Q: The target is a transcription repressor from Hibiscus trionum, possibly just one domain: MMVAPRTAEEKGAESVAVVKKSEDPYEDFKRSMLEMIMEKHMFEARDLEQLLQSFLSLNSKQHHRTIVDAFTEIWEALFCD

The starting binder is an antibody Fv: VH: QVQLVQSGAELKKPGSSVKVSCKASGYTFTDFDMNWVKQAPGQGLEWIGRIDPEDGETHYNQDFKDKATLTVDKSTNTAYMELSSLRSEDTAVYYCARSTVIKIGDWGQGTLVTVSS VL: DIQMTQSPSTLSASVGDRVTITCKASENVRFFLSWYQQKPGKAPKLLIYGIPQRATGVPSRFSGSGSGTDFTLTISSLQPDDFATYYCGQIRFVPPTFGQGTKVEVK

Predicted structure:
Amino acid sequence: MMVAPRTAEEKGAESVAVVKKSEDPYEDFKRSMLEMIMEKHMFEARDLEQLLQSFLSLNSKQHHRTIVDAFTEIWEALFCD
Amino acid sequence: QVQLVQSGAELKKPGSSVKVSCKASGYTFTDFDMNWVKQAPGQGLEWIGRIDPEDGETHYNQDFKDKATLTVDKSTNTAYMELSSLRSEDTAVYYCARSTVIKIGDWGQGTLVTVSS
Amino acid sequence: DIQMTQSPSTLSASVGDRVTITCKASENVRFFLSWYQQKPGKAPKLLIYGIPQRATGVPSRFSGSGSGTDFTLTISSLQPDDFATYYCGQIRFVPPTFGQGTKVEVK
């Protein structure tokens, strides 16, 4: 599941931090994954593998490299020294 | 329970072709890439290629791009590998294996292909 | 292509020994490194992946460690069932490549 960027009309009323986050697909995917991890308490390897599969199935192939890159950073932070 | 069941052993003459099947069960076939791996007698493992069953996209080891052709049949959850213009060095056990981004984890039982005159 | 070099090629050991096998990648493969066990006439069996994750059902005496280019498979106390050939493999880059194997045989 990918969180859609805020629209132009919301952007005008929102903070600058929200605009910057929505302009970086890598950071958007990373943040979305981290939010799901925290909300659903997904801290084991099997959970992360399922999360990755969900993101890949819900997004077109043009985004898959970016999704895997975000996943890779999260995996290293959680399981690698 | 993930299961990959391959077709039986083949004895072939040089110059012919062979098509090995790999029937998958226990998971959503189109969600995971299917890989093919060669192991010649007494040798290690050599990746041939993989196919995405969802759209048929393939990636080949350059050493096999003129030798192997990978296909799938989504209606039967079956992956296929065809080897053409068989030669004695094609004698090997061939495995299908399911992969994710981080592992190649589920392997078929292997299919022995023997090429002799 | 990424070269995967295992050491040693053959290892003689007794039940109860601590066994260490190393794998060196010619380029950084991050955590995309797996270890496999293979017995004669059988398919490879995944032991370790995504360093240091153990595959389901793999006994805790098997562990993987390392980073980037240098990886180690350790069997803390060798059991009779562990005499086999072991392979490392990387899937960060296409083509995925495997080490040449390490045969662990009875001393």

Where do they meet?

A: On a mostly helical surface, where the target's hydrophobic Leu52, Val68, Phe71 and Trp75 lie among the charged Glu49, Lys61 and Glu76. Nothing here is measured; all structures and outcomes are computed predictions.

Numbering is sequential along each chain. Binder residues carry HC (heavy chain) or LC (light chain), and unlabelled residues are the target's. Each candidate is compared with the template, the best design so far.

Q: The first candidate has HC Asp55Glu, HC Lys103Gly and LC Phe31Leu. The old residues, respectively, pair with Lys61, pair with Glu49, and rest against Thr72, Trp75, Glu76 and Cys80. Is predicted binding weaker or stronger?

A: Much weaker, with no reliable placement on the target. Glycine cannot keep the salt bridge, but any of the edits could contribute.

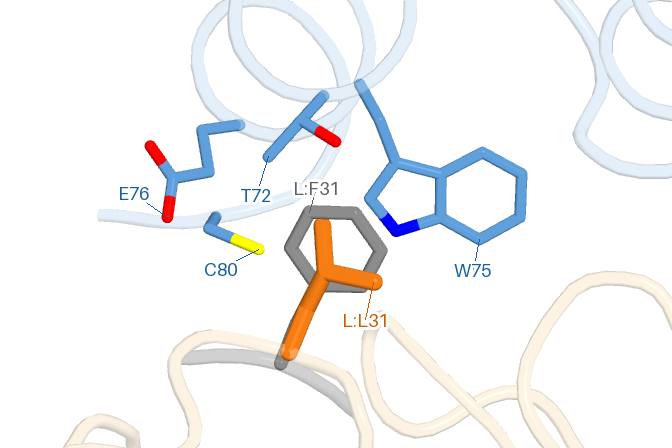
LC Phe31Leu, overlaid on the template's pose near Thr72, Trp75, Glu76 and Cys80, with the old side chain gray, the new orange and the target blue. Only one of the repeated predictions is pictured each time, with dashes for its possible hydrogen bonds; the description keeps to bonds found in a majority of the models.

Q: HC Asp55Gln changes that Lys61 partner, and LC Gln53Lys a residue lying against Ala45 and Trp75. Harmful or helpful?

A: Very harmful, apparently, and the predicted arrangement is uncertain. Losing an acid and putting charge beside a hydrophobic patch are both plausible costs.

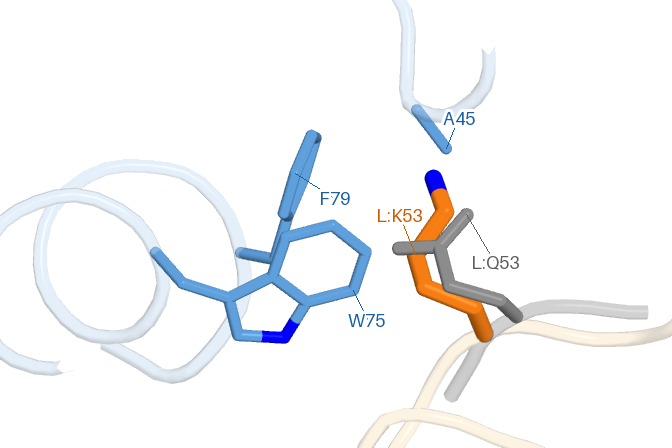
LC Gln53Lys with Ala45, Trp75 and Phe79.

Q: HC Asp55Asn and HC Lys103Glu alter the partners of Lys61 and Glu49. Do they harm or help the modelled complex?

A: They harm it greatly, leaving no dependable pose. One bridge loses its charge, and the other position may now repel Glu49.

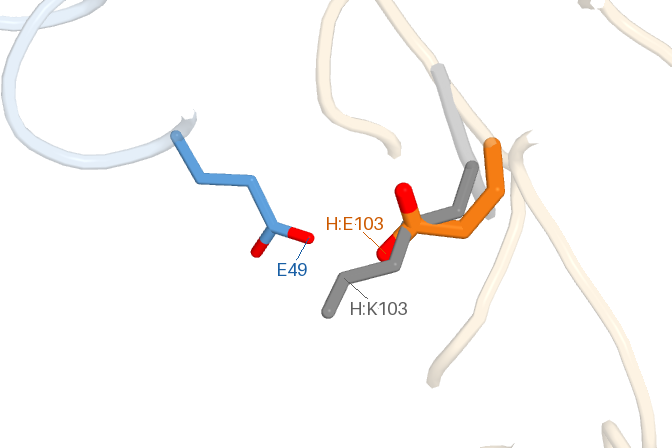
HC Lys103Glu with Glu49.

Q: HC Asp33Tyr and HC Gly105Glu replace residues without steady target contact. True or false: predicted binding strengthens.

A: True, and this becomes the template. Neither new residue makes steady contact, so the effect is probably indirect. HC Val101 trades Val68 for Leu56, LC Phe31 trades Cys80 for Phe71, LC Arg30 leans on Glu76, and HC Phe32 leaves Gln53.

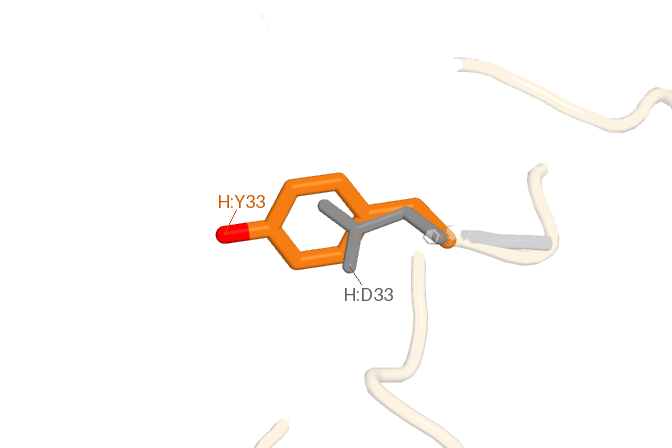
HC Asp33Tyr, with no target residue near enough to draw.

Q: HC Ile102Leu changes a CDR-H3 residue touching Leu52. What is the predicted consequence?

A: Decline, and a large one. Leucine reaches Glu49, Leu52, Phe71 and Trp75, but LC Phe31 loses Phe71, LC Tyr49 loses Trp75 and LC Ile51 loses Cys80. Its different branching may unsettle the light chain's fit.

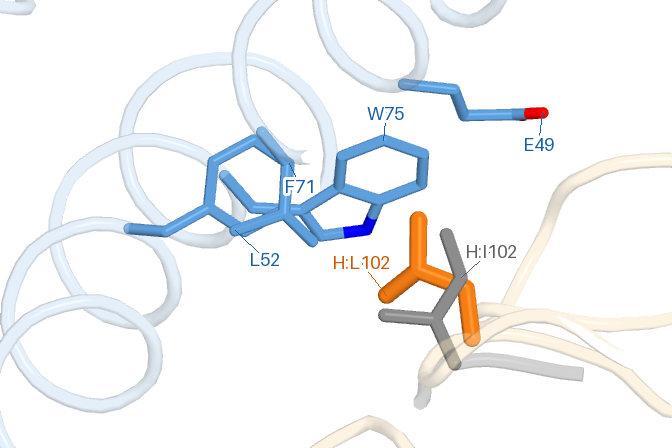
HC Ile102Leu with Glu49, Leu52, Phe71 and Trp75.

Q: Next come HC Asp31Asn, LC Phe31Ser and LC Gly50Ser. The backbones of HC Asp31 and LC Gly50 hydrogen-bond to Gln53 and Trp75 respectively, while LC Phe31 covers Phe71, Thr72, Trp75 and Glu76. Should we expect worse binding?

A: Yes, far worse, with no trustworthy pose. Small, polar serine probably cannot replace the ring's packing, though its share is unknown.

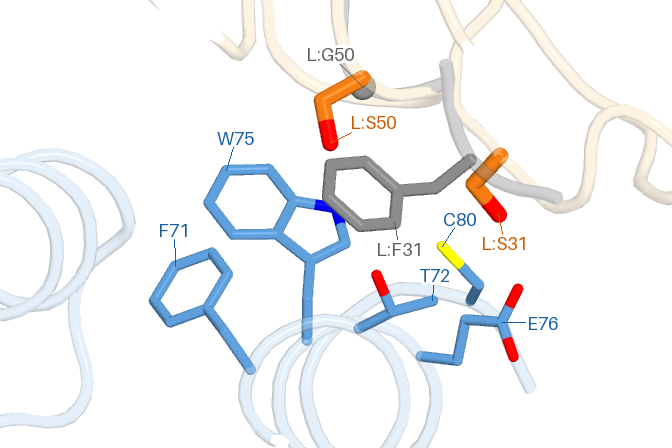
LC Phe31Ser and LC Gly50Ser, overlaid on the template's pose near Phe71, Thr72, Trp75 and Glu76.

Q: HC Glu57Gln, HC Lys103Arg and LC Arg30Asn change residues bridging to Lys61, Glu49 and Glu76, respectively; LC Arg30 also touches Thr72. Is binding predicted to be weaker or stronger?

A: Much weaker, and the placement is unresolved. Neutralizing two salt bridges is the likeliest cause, so this says little about arginine at HC 103.

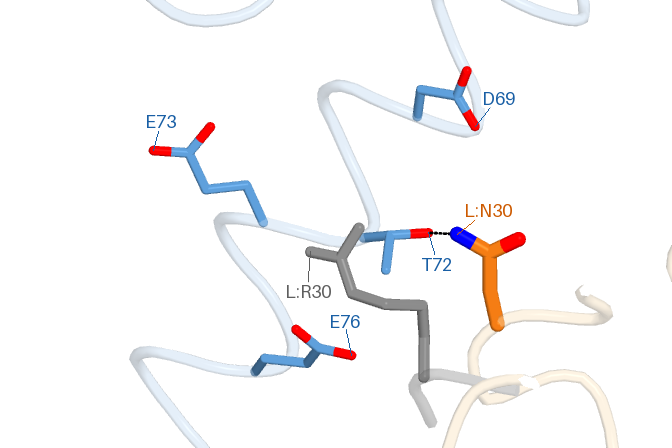
LC Arg30Asn with Asp69, Thr72, Glu73 and Glu76.

Q: LC Phe31Ile alone replaces the ring against Phe71, Thr72, Trp75 and Glu76. Harmful or helpful?

A: Helpful, by prediction, and it joins the template. Isoleucine keeps those partners, while LC Arg30 loses its packing on Glu76 but retains the bridge. The compact shape, branched near the backbone, may fit this helix better.

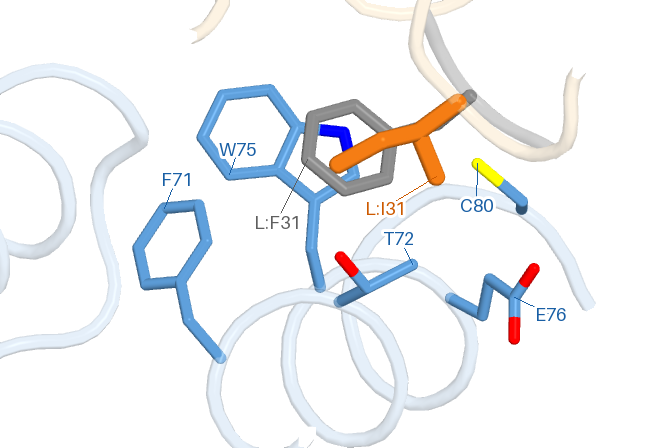
LC Phe31Ile with Phe71, Thr72, Trp75, Glu76 and Cys80.

Q: Consider LC Tyr49Val and LC Ile51Val. The framework tyrosine hydrogen-bonds to Glu49 and lies against it and Trp75; the isoleucine touches Cys80. Harmful or helpful to the modelled complex?

A: Harmful. Both valines only graze those partners, probably being too short, and the hydrogen bond disappears. New packing elsewhere on Glu49 and Phe79 does not compensate.

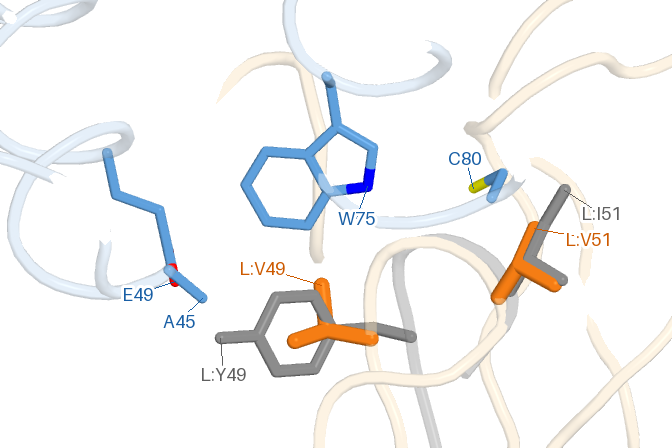
LC Tyr49Val and LC Ile51Val with Ala45, Glu49, Trp75 and Cys80.

Q: Now take HC Phe32Asn, LC Gln53Val and LC Val94Phe. Only the glutamine has steady contacts, with Ala45 and Trp75. True or false: binding is expected to strengthen.

A: True, and all three enter the template. LC Val53 keeps both partners, while the other two remain without steady contact. Valine may suit that nonpolar patch, but no edit can be credited alone.

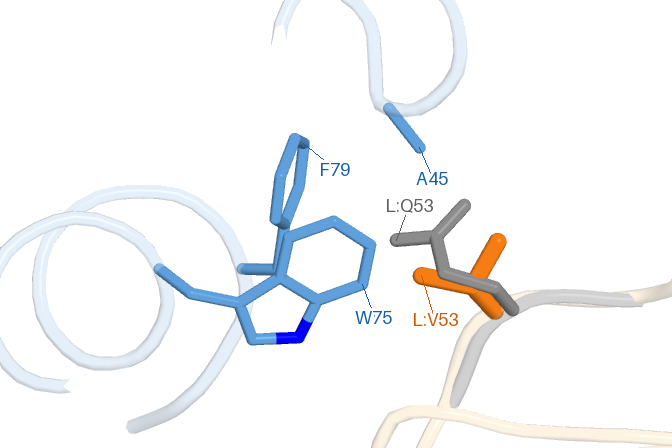
LC Gln53Val with Ala45, Trp75 and Phe79.

Q: LC Arg30Tyr, LC Ile31Val and LC Pro52Asp change, respectively, the Glu76 bridge, the packing around Phe71 and Trp75, and a contact with Phe79. A verdict on the prediction?

A: Decline, a steep one, with no convincing pose. Removing a bridge, shortening a hydrophobic side chain and placing an acid beside Phe79 could all hurt.

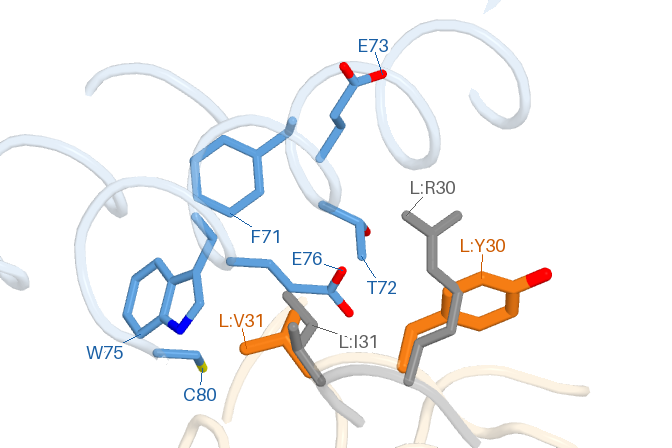
LC Ile31Val and LC Arg30Tyr with Phe71, Thr72, Trp75 and Glu76.

Q: What about HC Asp31Asn with LC Ile31Leu? The aspartate now only brushes Gln53; the isoleucine meets Phe71, Thr72, Trp75 and Glu76. Should this bind worse?

A: Yes, it is predicted to. Asparagine still brushes Gln53, leucine loses Glu76, and the binder shifts, bringing HC Ile102 against Glu49. Branching at LC 31 probably matters, though the edits are not separated.

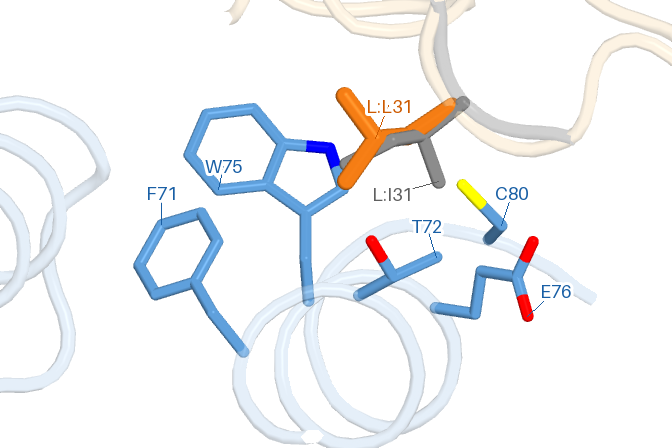
LC Ile31Leu with Phe71, Thr72, Trp75, Glu76 and Cys80.

Q: HC Asp31Thr and LC Pro52Tyr replace the residues skimming Gln53 and resting on Phe79. Weaker or stronger in the prediction?

A: Weaker, despite a backbone hydrogen bond from threonine to Gln53. Tyrosine meets Cys80 instead of Phe79, and LC Ile51 loses Cys80. Proline's rigidity may help shape CDR-L2.

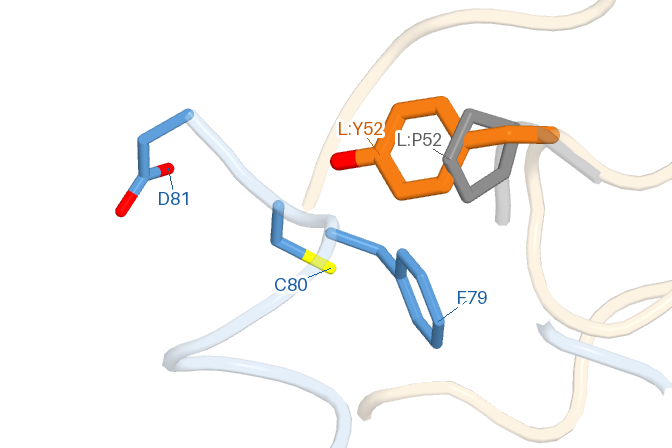
LC Pro52Tyr with Phe79, Cys80 and Asp81.

Q: HC Asp31Asn, HC Lys103Ser and LC Pro52Val alter the light touch on Gln53, the Glu49 bridge and the Phe79 contact. Harmful or helpful?

A: Harmful, the prediction suggests. Valine reaches Phe79 and Cys80, but neither new HC residue holds a contact. The pose shifts: HC Ile102 gains Phe71, HC Glu57 loses Lys61, and HC Val101 loses Leu56. HC Glu105 also approaches Glu49, so repulsion may compound the lost bridges.

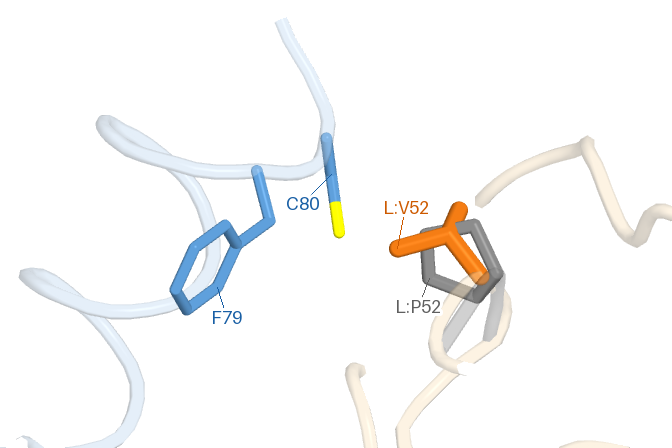
LC Pro52Val with Phe79 and Cys80.

Q: Consider HC Asp55Asn, HC Val101Phe and LC Gly50Lys. The originals, respectively, bridge to Lys61, nestle against Leu56 and Val68, and make a backbone hydrogen bond to Trp75. Harmful or helpful to the predicted complex?

A: Very harmful, and no pose is credible. Besides the lost charge, the larger side chains may crowd the interface.

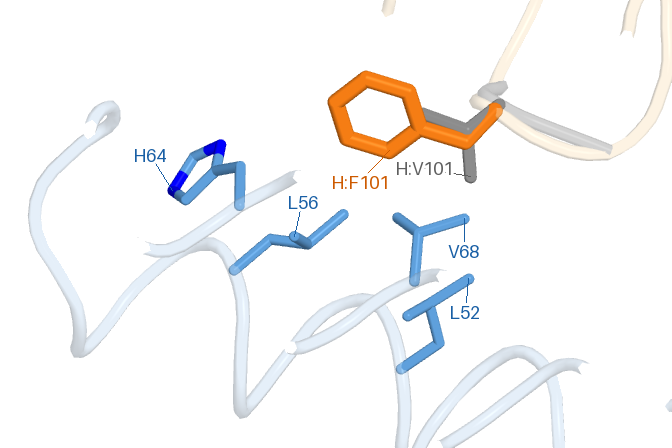
HC Val101Phe, overlaid on the template's pose near Leu52, Leu56, His64 and Val68.

Q: LC Phe32Tyr changes a ring touching Val68, and LC Tyr49Trp the one hydrogen-bonded to Glu49 beside Trp75. True or false: predicted binding strengthens.

A: False; it weakens greatly. The new tyrosine keeps Val68 and hydrogen-bonds to Thr72. Tryptophan touches Ala45, Glu49 and Trp75 without the Glu49 hydrogen bond. That loss may matter, but the contacts do not explain so large a drop.

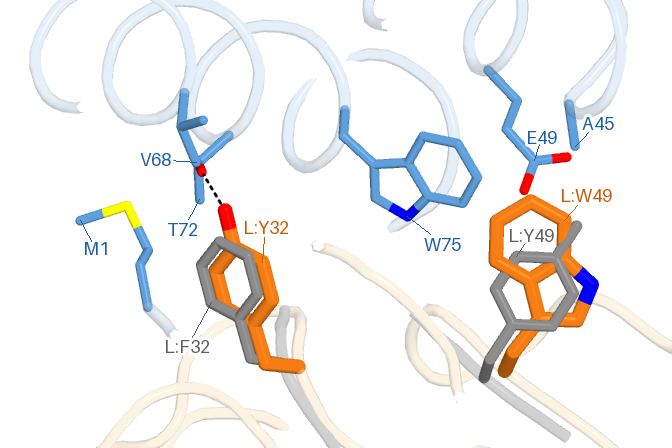
LC Tyr49Trp and LC Phe32Tyr with Ala45, Glu49, Val68, Thr72 and Trp75.

Q: HC Asp55Glu, HC Ile102Val and LC Pro52Tyr replace residues that now meet Lys61, Trp75 and Phe79, respectively. The expected consequence?

A: Decline, a large one. Glutamate keeps the bridge, but valine leaves Trp75 and only skims Glu49, Leu52 and Phe71. Tyrosine touches Phe79 and Cys80, while LC Ile51 again loses Cys80. Looser central packing is a plausible contributor.

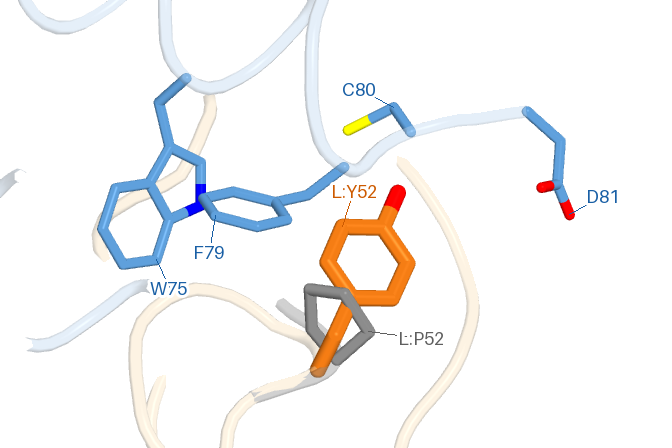
LC Pro52Tyr with Trp75, Phe79, Cys80 and Asp81.

Q: Which design is best overall?

A: The one carrying HC Phe32Asn, HC Asp33Tyr, HC Gly105Glu, LC Phe31Ile, LC Gln53Val and LC Val94Phe. It is predicted to bind far better than the start, with a confidently modelled interface: VH: QVQLVQSGAELKKPGSSVKVSCKASGYTFTDNYMNWVKQAPGQGLEWIGRIDPEDGETHYNQDFKDKATLTVDKSTNTAYMELSSLRSEDTAVYYCARSTVIKIEDWGQGTLVTVSS VL: DIQMTQSPSTLSASVGDRVTITCKASENVRIFLSWYQQKPGKAPKLLIYGIPVRATGVPSRFSGSGSGTDFTLTISSLQPDDFATYYCGQIRFFPPTFGQGTKVEVK

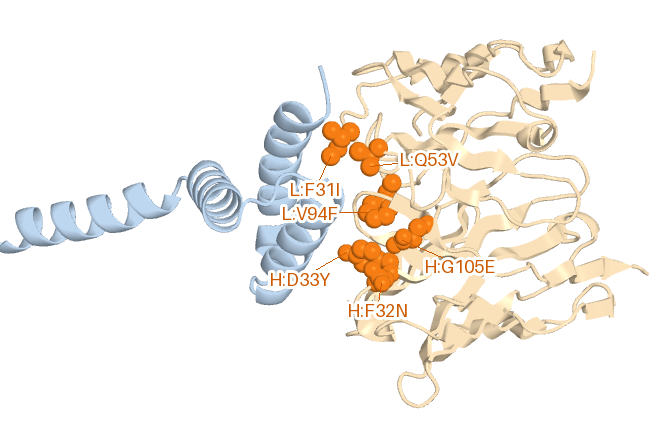
The final complex, with the target pale blue, the binder pale orange and the changed side chains as orange spheres.

Q: What does this target want from a binder?

A: The predictions favor closely fitted hydrophobic side chains around Trp75: isoleucine at LC 31 and HC 102, the positions tested singly, alongside LC Val53. HC Val101 and LC Phe32 cover Val68, while LC Ile51 and LC Pro52 meet Cys80 and Phe79.

They also favor complementary charges: HC Asp52, HC Asp55 and HC Glu57 around Lys61, HC Lys103 at Glu49, and LC Arg30 at Glu76. LC Tyr49 and the LC Gly50 backbone supply hydrogen bonds to Glu49 and Trp75.

They disfavor neutralizing those bridges, adding charge beside the hydrophobic patch, replacing LC Pro52, or swapping either central isoleucine for leucine or valine, although most of that evidence comes from combined edits. Extra contacts alone do not ensure better predicted binding.